# Shaping a minibinder against a bacterial RNA methyltransferase

A phenylalanine set in a glycine-rich loop is the most distinctive residue of this site on a bacterial RNA methyltransferase. Methionines and positively charged side chains lie around it. The structures and binding effects described here are all computed, and none is measured.

Target sequence: MAYDEGLSFRVEEILADTSAFIAKKMFGGIGYLFRGNMTCGVIQNALIVRLSQQDYQTALQKPNTRKFEMTGKEMRGWLLVDPDGTSDDNDLKNWINSALQFSATLPPK

Starting binder, 84 residues: MEIEIEEIDEEDMLVQFNMMNIAKPPLPEKHRKILFEIRDILKKNFDKVIAMAGIEKKNGVELGILVEKGGRYFAIKIDIEDEQ

Structure prediction before any mutation:
């Protein structure tokens, strides 16, 4: 398995109470798109979230978070949350709600 | 063998690039050889091969490749079945 399907199931349950999302399998994981813009996803056992710049800067100071980058080029607003940061259902809901708030500000593509 | 190609924007390319690099599963040597052969062909036909990854399947391998030509980005998916 390239990614944690238990985590992706939990994310999909949270998103089911919201506007229609498109789940898109990608190499190494899965992404969840709102109006063509990726809101969140799962890679290995980590959650991917896209946040506002303000929320991103705050979130980087929290435990169990790290930048979503591998080339030395920062993807501002994109964050990985490791399992200890998503194991609690309320924590997972809070991450996804923060990502939804940002995603709702983006023009459709 | 099945081949899919999708034009994607730069943001989607960067997301998939980072996901591929994070997920990099170990592959048997024969699948790495196939990846390298495909890379060499793609280098002749695209301006850049940005990234490649493989995911083992029950009866083969699924390859993911990101390429660029003329400022346009493409995600390529190749499904290869093992011979019996």
């Amino acid at each position: 398995m390239a990614y944690d399907e238990g985590l992706s199931f939990r994310v999909e349950e949270i998103l089911a109470d919201t506007s229609a999302f498109i789940a898109k399998k990608m190499f190494g994981g899965i992404g969840y798109l709102f109006r063509g813009n990726m809101t969140c996803g799962v890679i290995q056992n980590a959650l991917i979230v896209r946040l506002s710049q303000q929320d991103y800067q705050t979130a980087l100071q929290k435990p169990n978070t790290r930048k979503f980058e591998m080339t030395g080029k920062e993807m501002r607003g994109w964050l990985l949350v490791d399992p200890d940061g998503t194991s609690d259902d309320n924590d997972l809901k809070n991450w996804i709600n923060s990502a939804l708030q940002f995603s709702a500000t983006l023009p459709p593509k | 063998m099945e081949i899919e190609i999708e034009e994607i924007d730069e943001e989607d390319m960067l997301v998939q690039f980072n996901m591929m690099n994070i997920a990099k599963p170990p592959l048997p040597e024969k699948h790495r050889k196939i990846l390298f052969e495909i890379r060499d062909i793609l280098k002749k036909n695209f301006d850049k091969v940005i990234a490649m990854a493989g995911i083992e399947k029950k009866n083969g391998v699924e390859l993911g490749i990101l390429v660029e030509k003329g400022g346009r980005y493409f995600a390529i998916k190749i499904d290869i079945e093992d011979e019996q």

The binder's first helix lies across the site, with its M19 and I22 against hydrophobic side chains. Each variant is built on the best design so far, called the working design, and compared with it. Residue labels such as F27 refer to the target unless marked as the binder's, and numbered positions always refer to the binder.

## 1. Positions 10, 11 and 63

The edits are E to K at position 10, E to D at position 11 and L to N at position 63. The helix glutamate at position 11 forms salt bridges with R50 and K109, while the other two residues only graze K73 and F27, respectively. Computed binding goes down, and the starting design stays. The aspartate hardly reaches its partners, and binder D12 also loses K109, so weaker charge pairing is a likely cause.

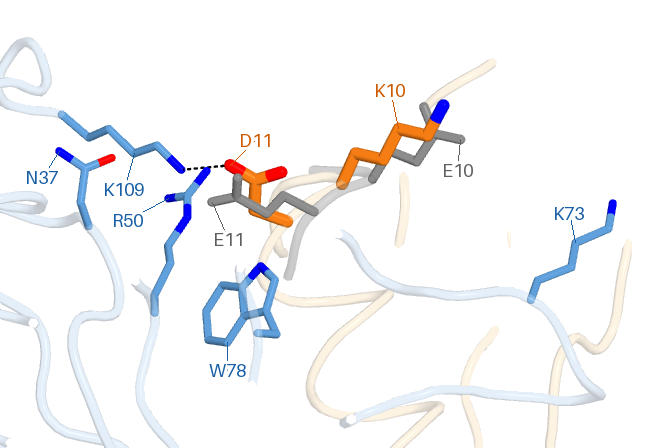
E to D at position 11 and E to K at position 10 near target R50, K73 and K109, with old side chains gray, new ones orange and target residues blue. The close-ups each come from a single predicted structure, whose polar contacts are dashed; a bond that most other predictions lack is treated as absent in the text.

## 2. Position 14

The edit is L to E at position 14, where the helix leucine rests against M75. Predicted binding is essentially unchanged, and the edit is not kept. The glutamate retains M75 and adds a salt bridge with K73, whose value may be offset by the cost of taking both charges out of water.

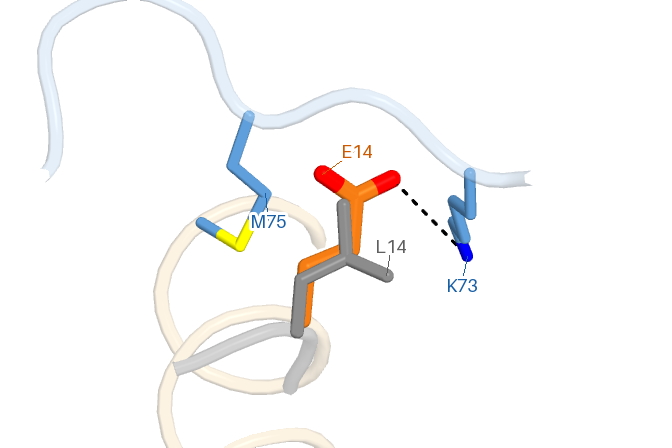
L to E at position 14, beside target K73 and M75.

## 3. Position 18

The edit is N to H at position 18. This helix asparagine touches F68 and E69 and hydrogen-bonds to the M70 backbone. The prediction puts the two designs about level, so asparagine stays. Histidine bonds to the K73 backbone instead and reaches M75, apparently an even trade.

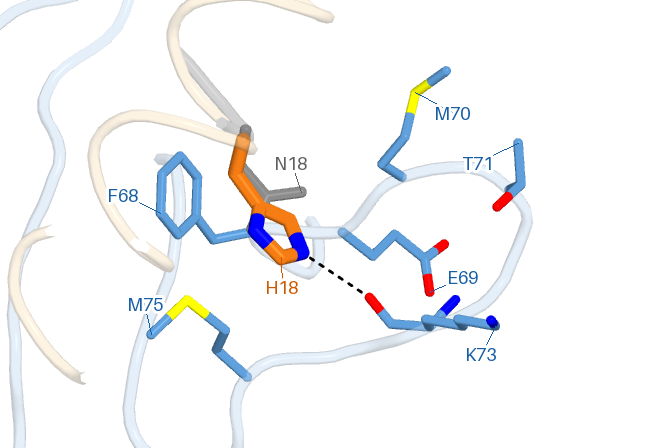
N to H at position 18, among target F68, M70, K73 and M75.

## 4. Positions 11, 12 and 14

The edits are E to Q at position 11, D to N at position 12 and L to D at position 14. The original acids both pair with K109, the glutamate also with R50, and the leucine touches M75. The variant comes out behind in the prediction and is dropped. Glutamine finds W78 and the M38 backbone, and aspartate keeps M75, but these probably cannot make up for the lost salt bridges.

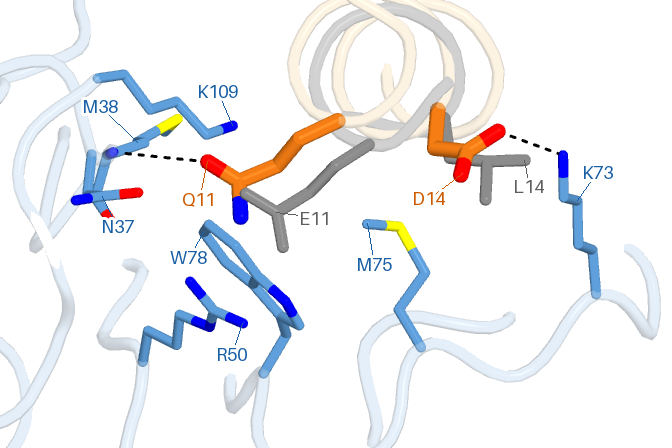
E to Q at position 11 and L to D at position 14, near target R50, M75, W78 and K109.

## 5. Position 77

The edit is K to L at position 77, in the fourth strand, where lysine has no lasting target contact. It is predicted to strengthen binding and enters the working design. Leucine settles against K25 and F27, and binder E62 gains a salt bridge with K25. The benefit plausibly comes from covering the aromatic ring and removing a positive charge near K25.

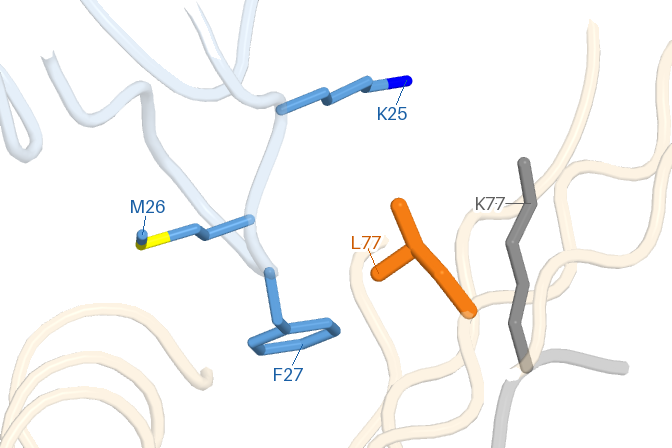
K to L at position 77, beside target K25, M26 and F27.

## 6. Positions 12, 17, 55 and 62

The edits are D to E at position 12, F to K at position 17, I to L at position 55 and E to Q at position 62. In the helix, the aspartate pairs with K109 and the phenylalanine touches M70. Both strand residues meet F27, and the glutamate also engages K25 and the G28 backbone.

Computed binding goes up, and all four are carried forward. The new glutamate pairs with K24 and touches M26, lysine keeps M70, and leucine adds A2. Glutamine gives up the K25 salt bridge, but binder E4 forms one. Broader coverage of this segment may explain the gain, though no edit is isolated.

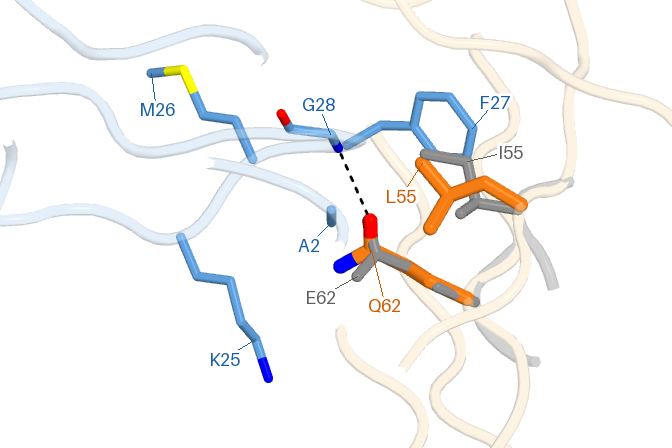
E to Q at position 62 and I to L at position 55, near target A2, K25, F27 and G28.

## 7. Positions 2, 11 and 14

The edits are E to N at position 2, E to G at position 11 and L to H at position 14. The first residue brushes K25, the second engages R50, K109 and W78, and the third touches M75. The variant scores below the working design and is discarded. Position 11 loses its contacts and histidine only skims M75. Glycine may also loosen the helix.

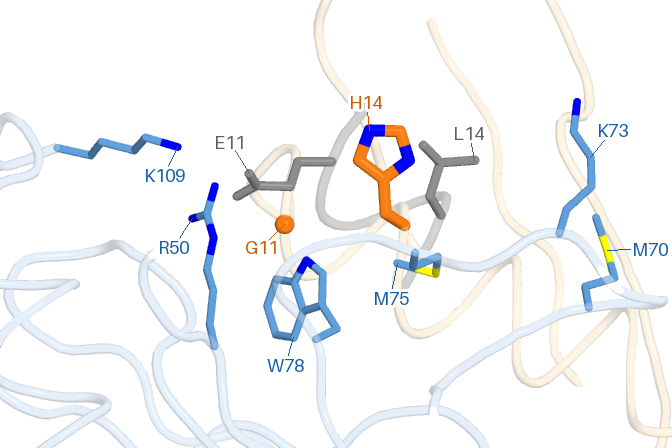
E to G at position 11 and L to H at position 14, near target R50, M75, W78 and K109.

## 8. Positions 11, 58 and 64

The edits are E to D at position 11, K to W at position 58 and G to K at position 64. The glutamate holds R50, K109 and W78, the loop lysine grazes M1, and the strand glycine grazes F27. Together they are predicted to weaken binding, and none is kept. This time aspartate preserves both salt bridges, though it loses W78. Tryptophan finds no partner, and the new lysine meets F27, perhaps crowding it. The contacts single out no cause.

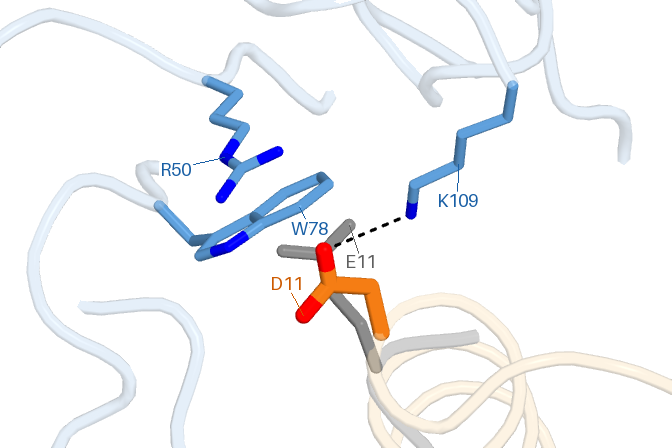
E to D at position 11, beside target R50, W78 and K109.

## 9. Positions 14, 20 and 21

The edits, all in the helix, are L to E at position 14, M to F at position 20 and N to K at position 21. Leucine touches M75, methionine touches F27, and asparagine currently has no stable partner. The variant comes out ahead in the prediction and becomes the working design.

Glutamate again pairs with K73, phenylalanine meets F27, and lysine lies against M70. Binder N18 adds a hydrogen bond to the T71 backbone. Since the glutamate alone made no difference in variant 2, the aromatic pairing or the lysine may matter more.

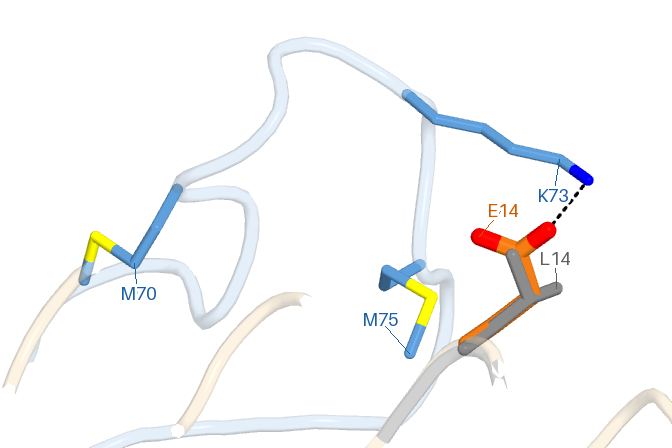
L to E at position 14, near target M70, K73 and M75.

## 10. Positions 11, 53 and 77

The edits are E to P at position 11, A to T at position 53 and L to I at position 77. The glutamate bridges R50 and K109, the strand alanine touches F27, and the leucine spans K25, M26 and F27. Computed binding falls sharply, and the variant is dropped. Its placement on the target is too uncertain to assign contacts. Proline removes the charge and may distort the helix, while two β-branched side chains could fit poorly around F27.

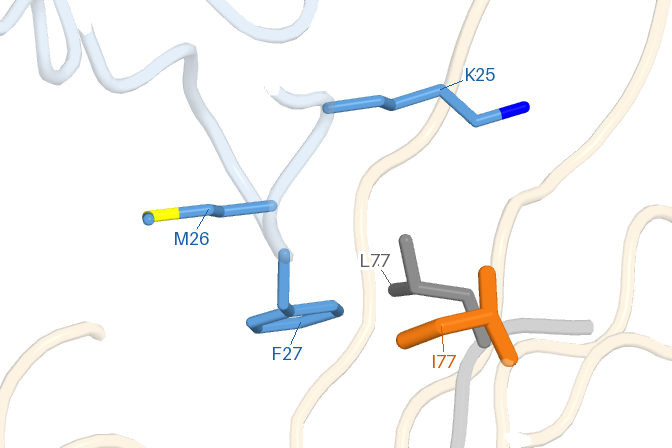
L to I at position 77 near target K25, M26 and F27, with the variant laid onto the earlier design's pose.

## 11. Positions 6, 11, 22 and 79

The edits are E to D at position 6, E to K at position 11, I to V at position 22 and D to N at position 79. The acids pair, in order, with K24, with R50 and K109, and with K25. The isoleucine contacts I43, Q44, F68, M70 and L80.

The variant scores far below the working design and is set aside. The new aspartate keeps K24, but lysine puts a positive charge beside R50, the smaller valine loses Q44 and L80, and asparagine loses K25. Repulsion and looser packing probably add together.

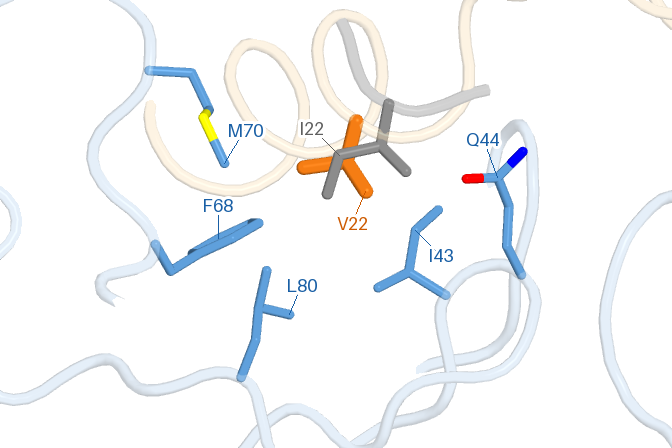
I to V at position 22, among target I43, Q44, F68, M70 and L80.

## 12. Positions 18 and 75

The edits are N to Q at position 18 and A to L at position 75. The asparagine hydrogen-bonds to the backbones of M70 and T71, while the strand alanine makes no consistent contact. Computed binding goes down, so neither is retained. Leucine reaches M26, but glutamine keeps only the M70 hydrogen bond, and binder E14 loses K73. The longer amide may suit this loop less well.

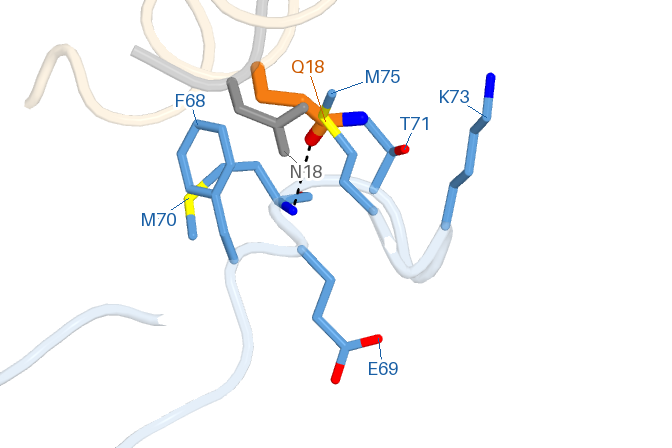
N to Q at position 18, beside target F68, M70, T71 and M75.

## 13. Positions 9 and 21

The edits are D to Y at position 9 and K to N at position 21. The loop aspartate pairs with K109, and the lysine touches M70. The variant comes out far behind in the prediction and is dropped. Tyrosine has no lasting contact. Asparagine still touches M70, but the neighboring contacts with T71 disappear. Losses at both ends of the interface may account for the size of the drop.

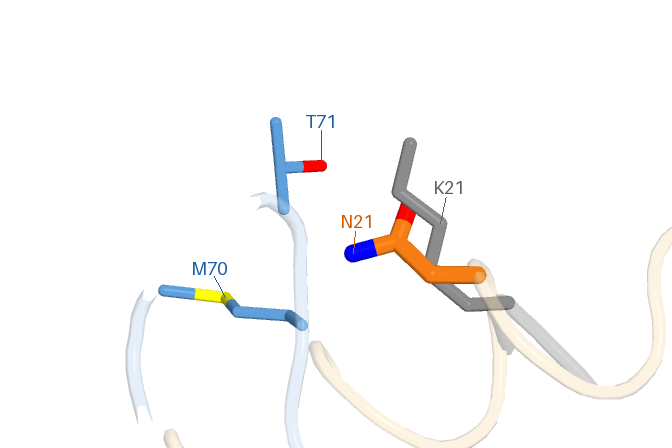
K to N at position 21, near target M70 and T71.

## 14. Positions 23 and 25

The edits are A to G at position 23 and P to T at position 25. The helix alanine touches F27, and the loop proline has no regular partner. The pair is predicted to strengthen binding and is carried forward. Glycine only brushes F27, I43 and Q44, and threonine stays clear, but binder K24 now meets F27. Added flexibility may let the helix end settle, although the contacts explain little.

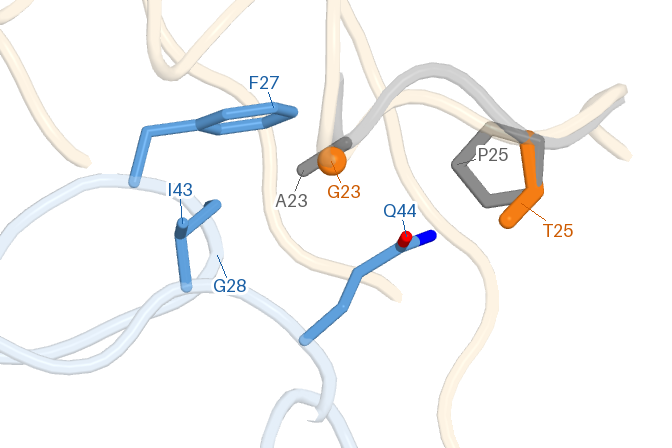
A to G at position 23 and P to T at position 25, near target F27, I43 and Q44.

## 15. Positions 22 and 77

The edits are I to M at position 22 and L to Y at position 77. Isoleucine sits among I43, Q44, F68, M70 and L80, and leucine covers K25, M26 and F27. The variant scores below the working design, which stands. Methionine loses F68, tyrosine loses K25, and binder E4 no longer pairs with K25. Both sites seem sensitive to side-chain shape.

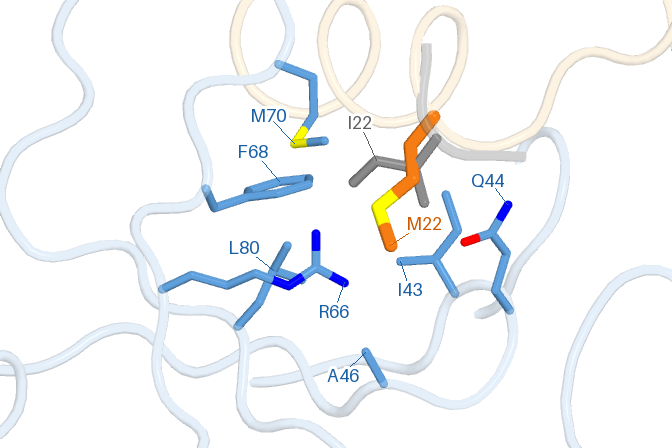
I to M at position 22, among target I43, Q44, F68, M70 and L80.

## 16. Positions 12 and 18

The edits are E to D at position 12 and N to K at position 18. The glutamate engages K24 and M26, and the asparagine bonds to the M70 and T71 backbones. Computed binding declines, and both are discarded. Aspartate keeps K24 but loses M26. Lysine switches to the K73 backbone, as histidine did without penalty, but here binder E14 loses its K73 salt bridge, possibly because of the added positive charge.

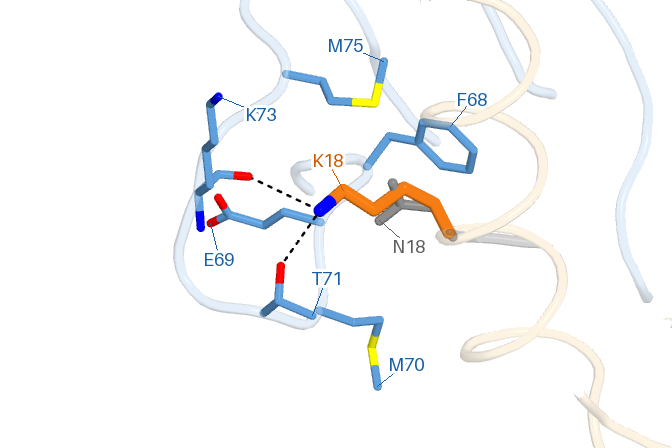
N to K at position 18, near target M70, T71, K73 and M75.

## 17. Positions 14, 18 and 55

The edits are E to Y at position 14, N to F at position 18 and L to E at position 55. The glutamate pairs with K73, the asparagine bonds to the M70 and T71 backbones, and the leucine touches A2 and F27. Computed binding drops steeply, and the working design stands.

Tyrosine retains K73 and M75 without a salt bridge. Phenylalanine reaches L80, but its side chain cannot hydrogen-bond to the loop. The new glutamate places a charge against F27. These mismatches in polarity probably compound.

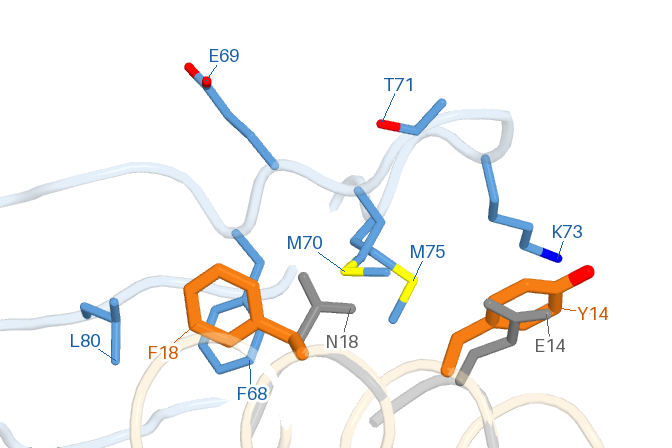
N to F at position 18 and E to Y at position 14, near target F68, M70, K73, M75 and L80.

## 18. Positions 8 and 20

The edits are I to V at position 8 and F to K at position 20. The loop isoleucine grazes K24, and the phenylalanine rests on F27. The variant comes out behind in the prediction and is not kept. Valine changes little, and lysine still touches F27, but is probably a poorer partner for the ring than a nonpolar side chain.

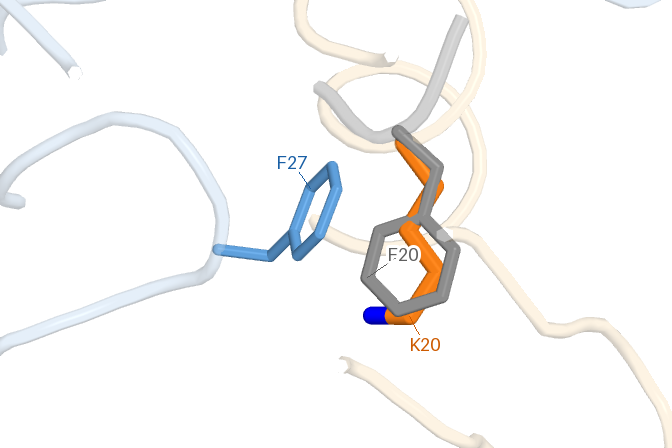
F to K at position 20, beside target F27.

## What the predictions favor

The best design is variant 14, which includes the edits of variants 5, 6 and 9. Its interface is confidently modelled, and its computed binding is far above that of the start.

Final binder: MEIEIEEIDEEEMEVQKNMFKIGKTPLPEKHRKILFEIRDILKKNFDKVIAMAGLEKKNGVQLGILVEKGGRYFAILIDIEDEQ

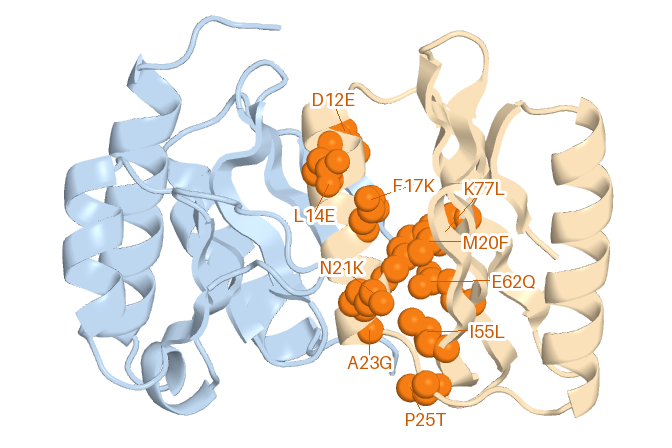
The final complex, with the target pale blue, the binder pale orange and side chains that differ from the start as orange spheres.

The predictions favor a largely nonpolar surround for F27, with phenylalanine at position 20, alanine at position 53 and leucines at positions 55 and 77. Only the leucine at position 77 shows a gain in isolation, so the remaining preferences are inferences. Binder V15, M19 and I22 form the hydrophobic center against M38, I43, I48, F68 and W78. Position 18 suits a compact hydrogen-bonding side chain, asparagine or histidine, and lysine at position 21 lies along M70.

Around this center, the modelled interface places acids at positions 4 and 79 for K25, positions 6 and 12 for K24, and position 9 for K109. Glutamate at position 11 serves both R50 and K109, and every variant that replaces it falls behind, though always with other edits present. The predictions argue against removing or reversing these charges, putting glycine or proline at position 11, reshaping the isoleucine at position 22, and placing a charge at positions 20 or 55, against F27.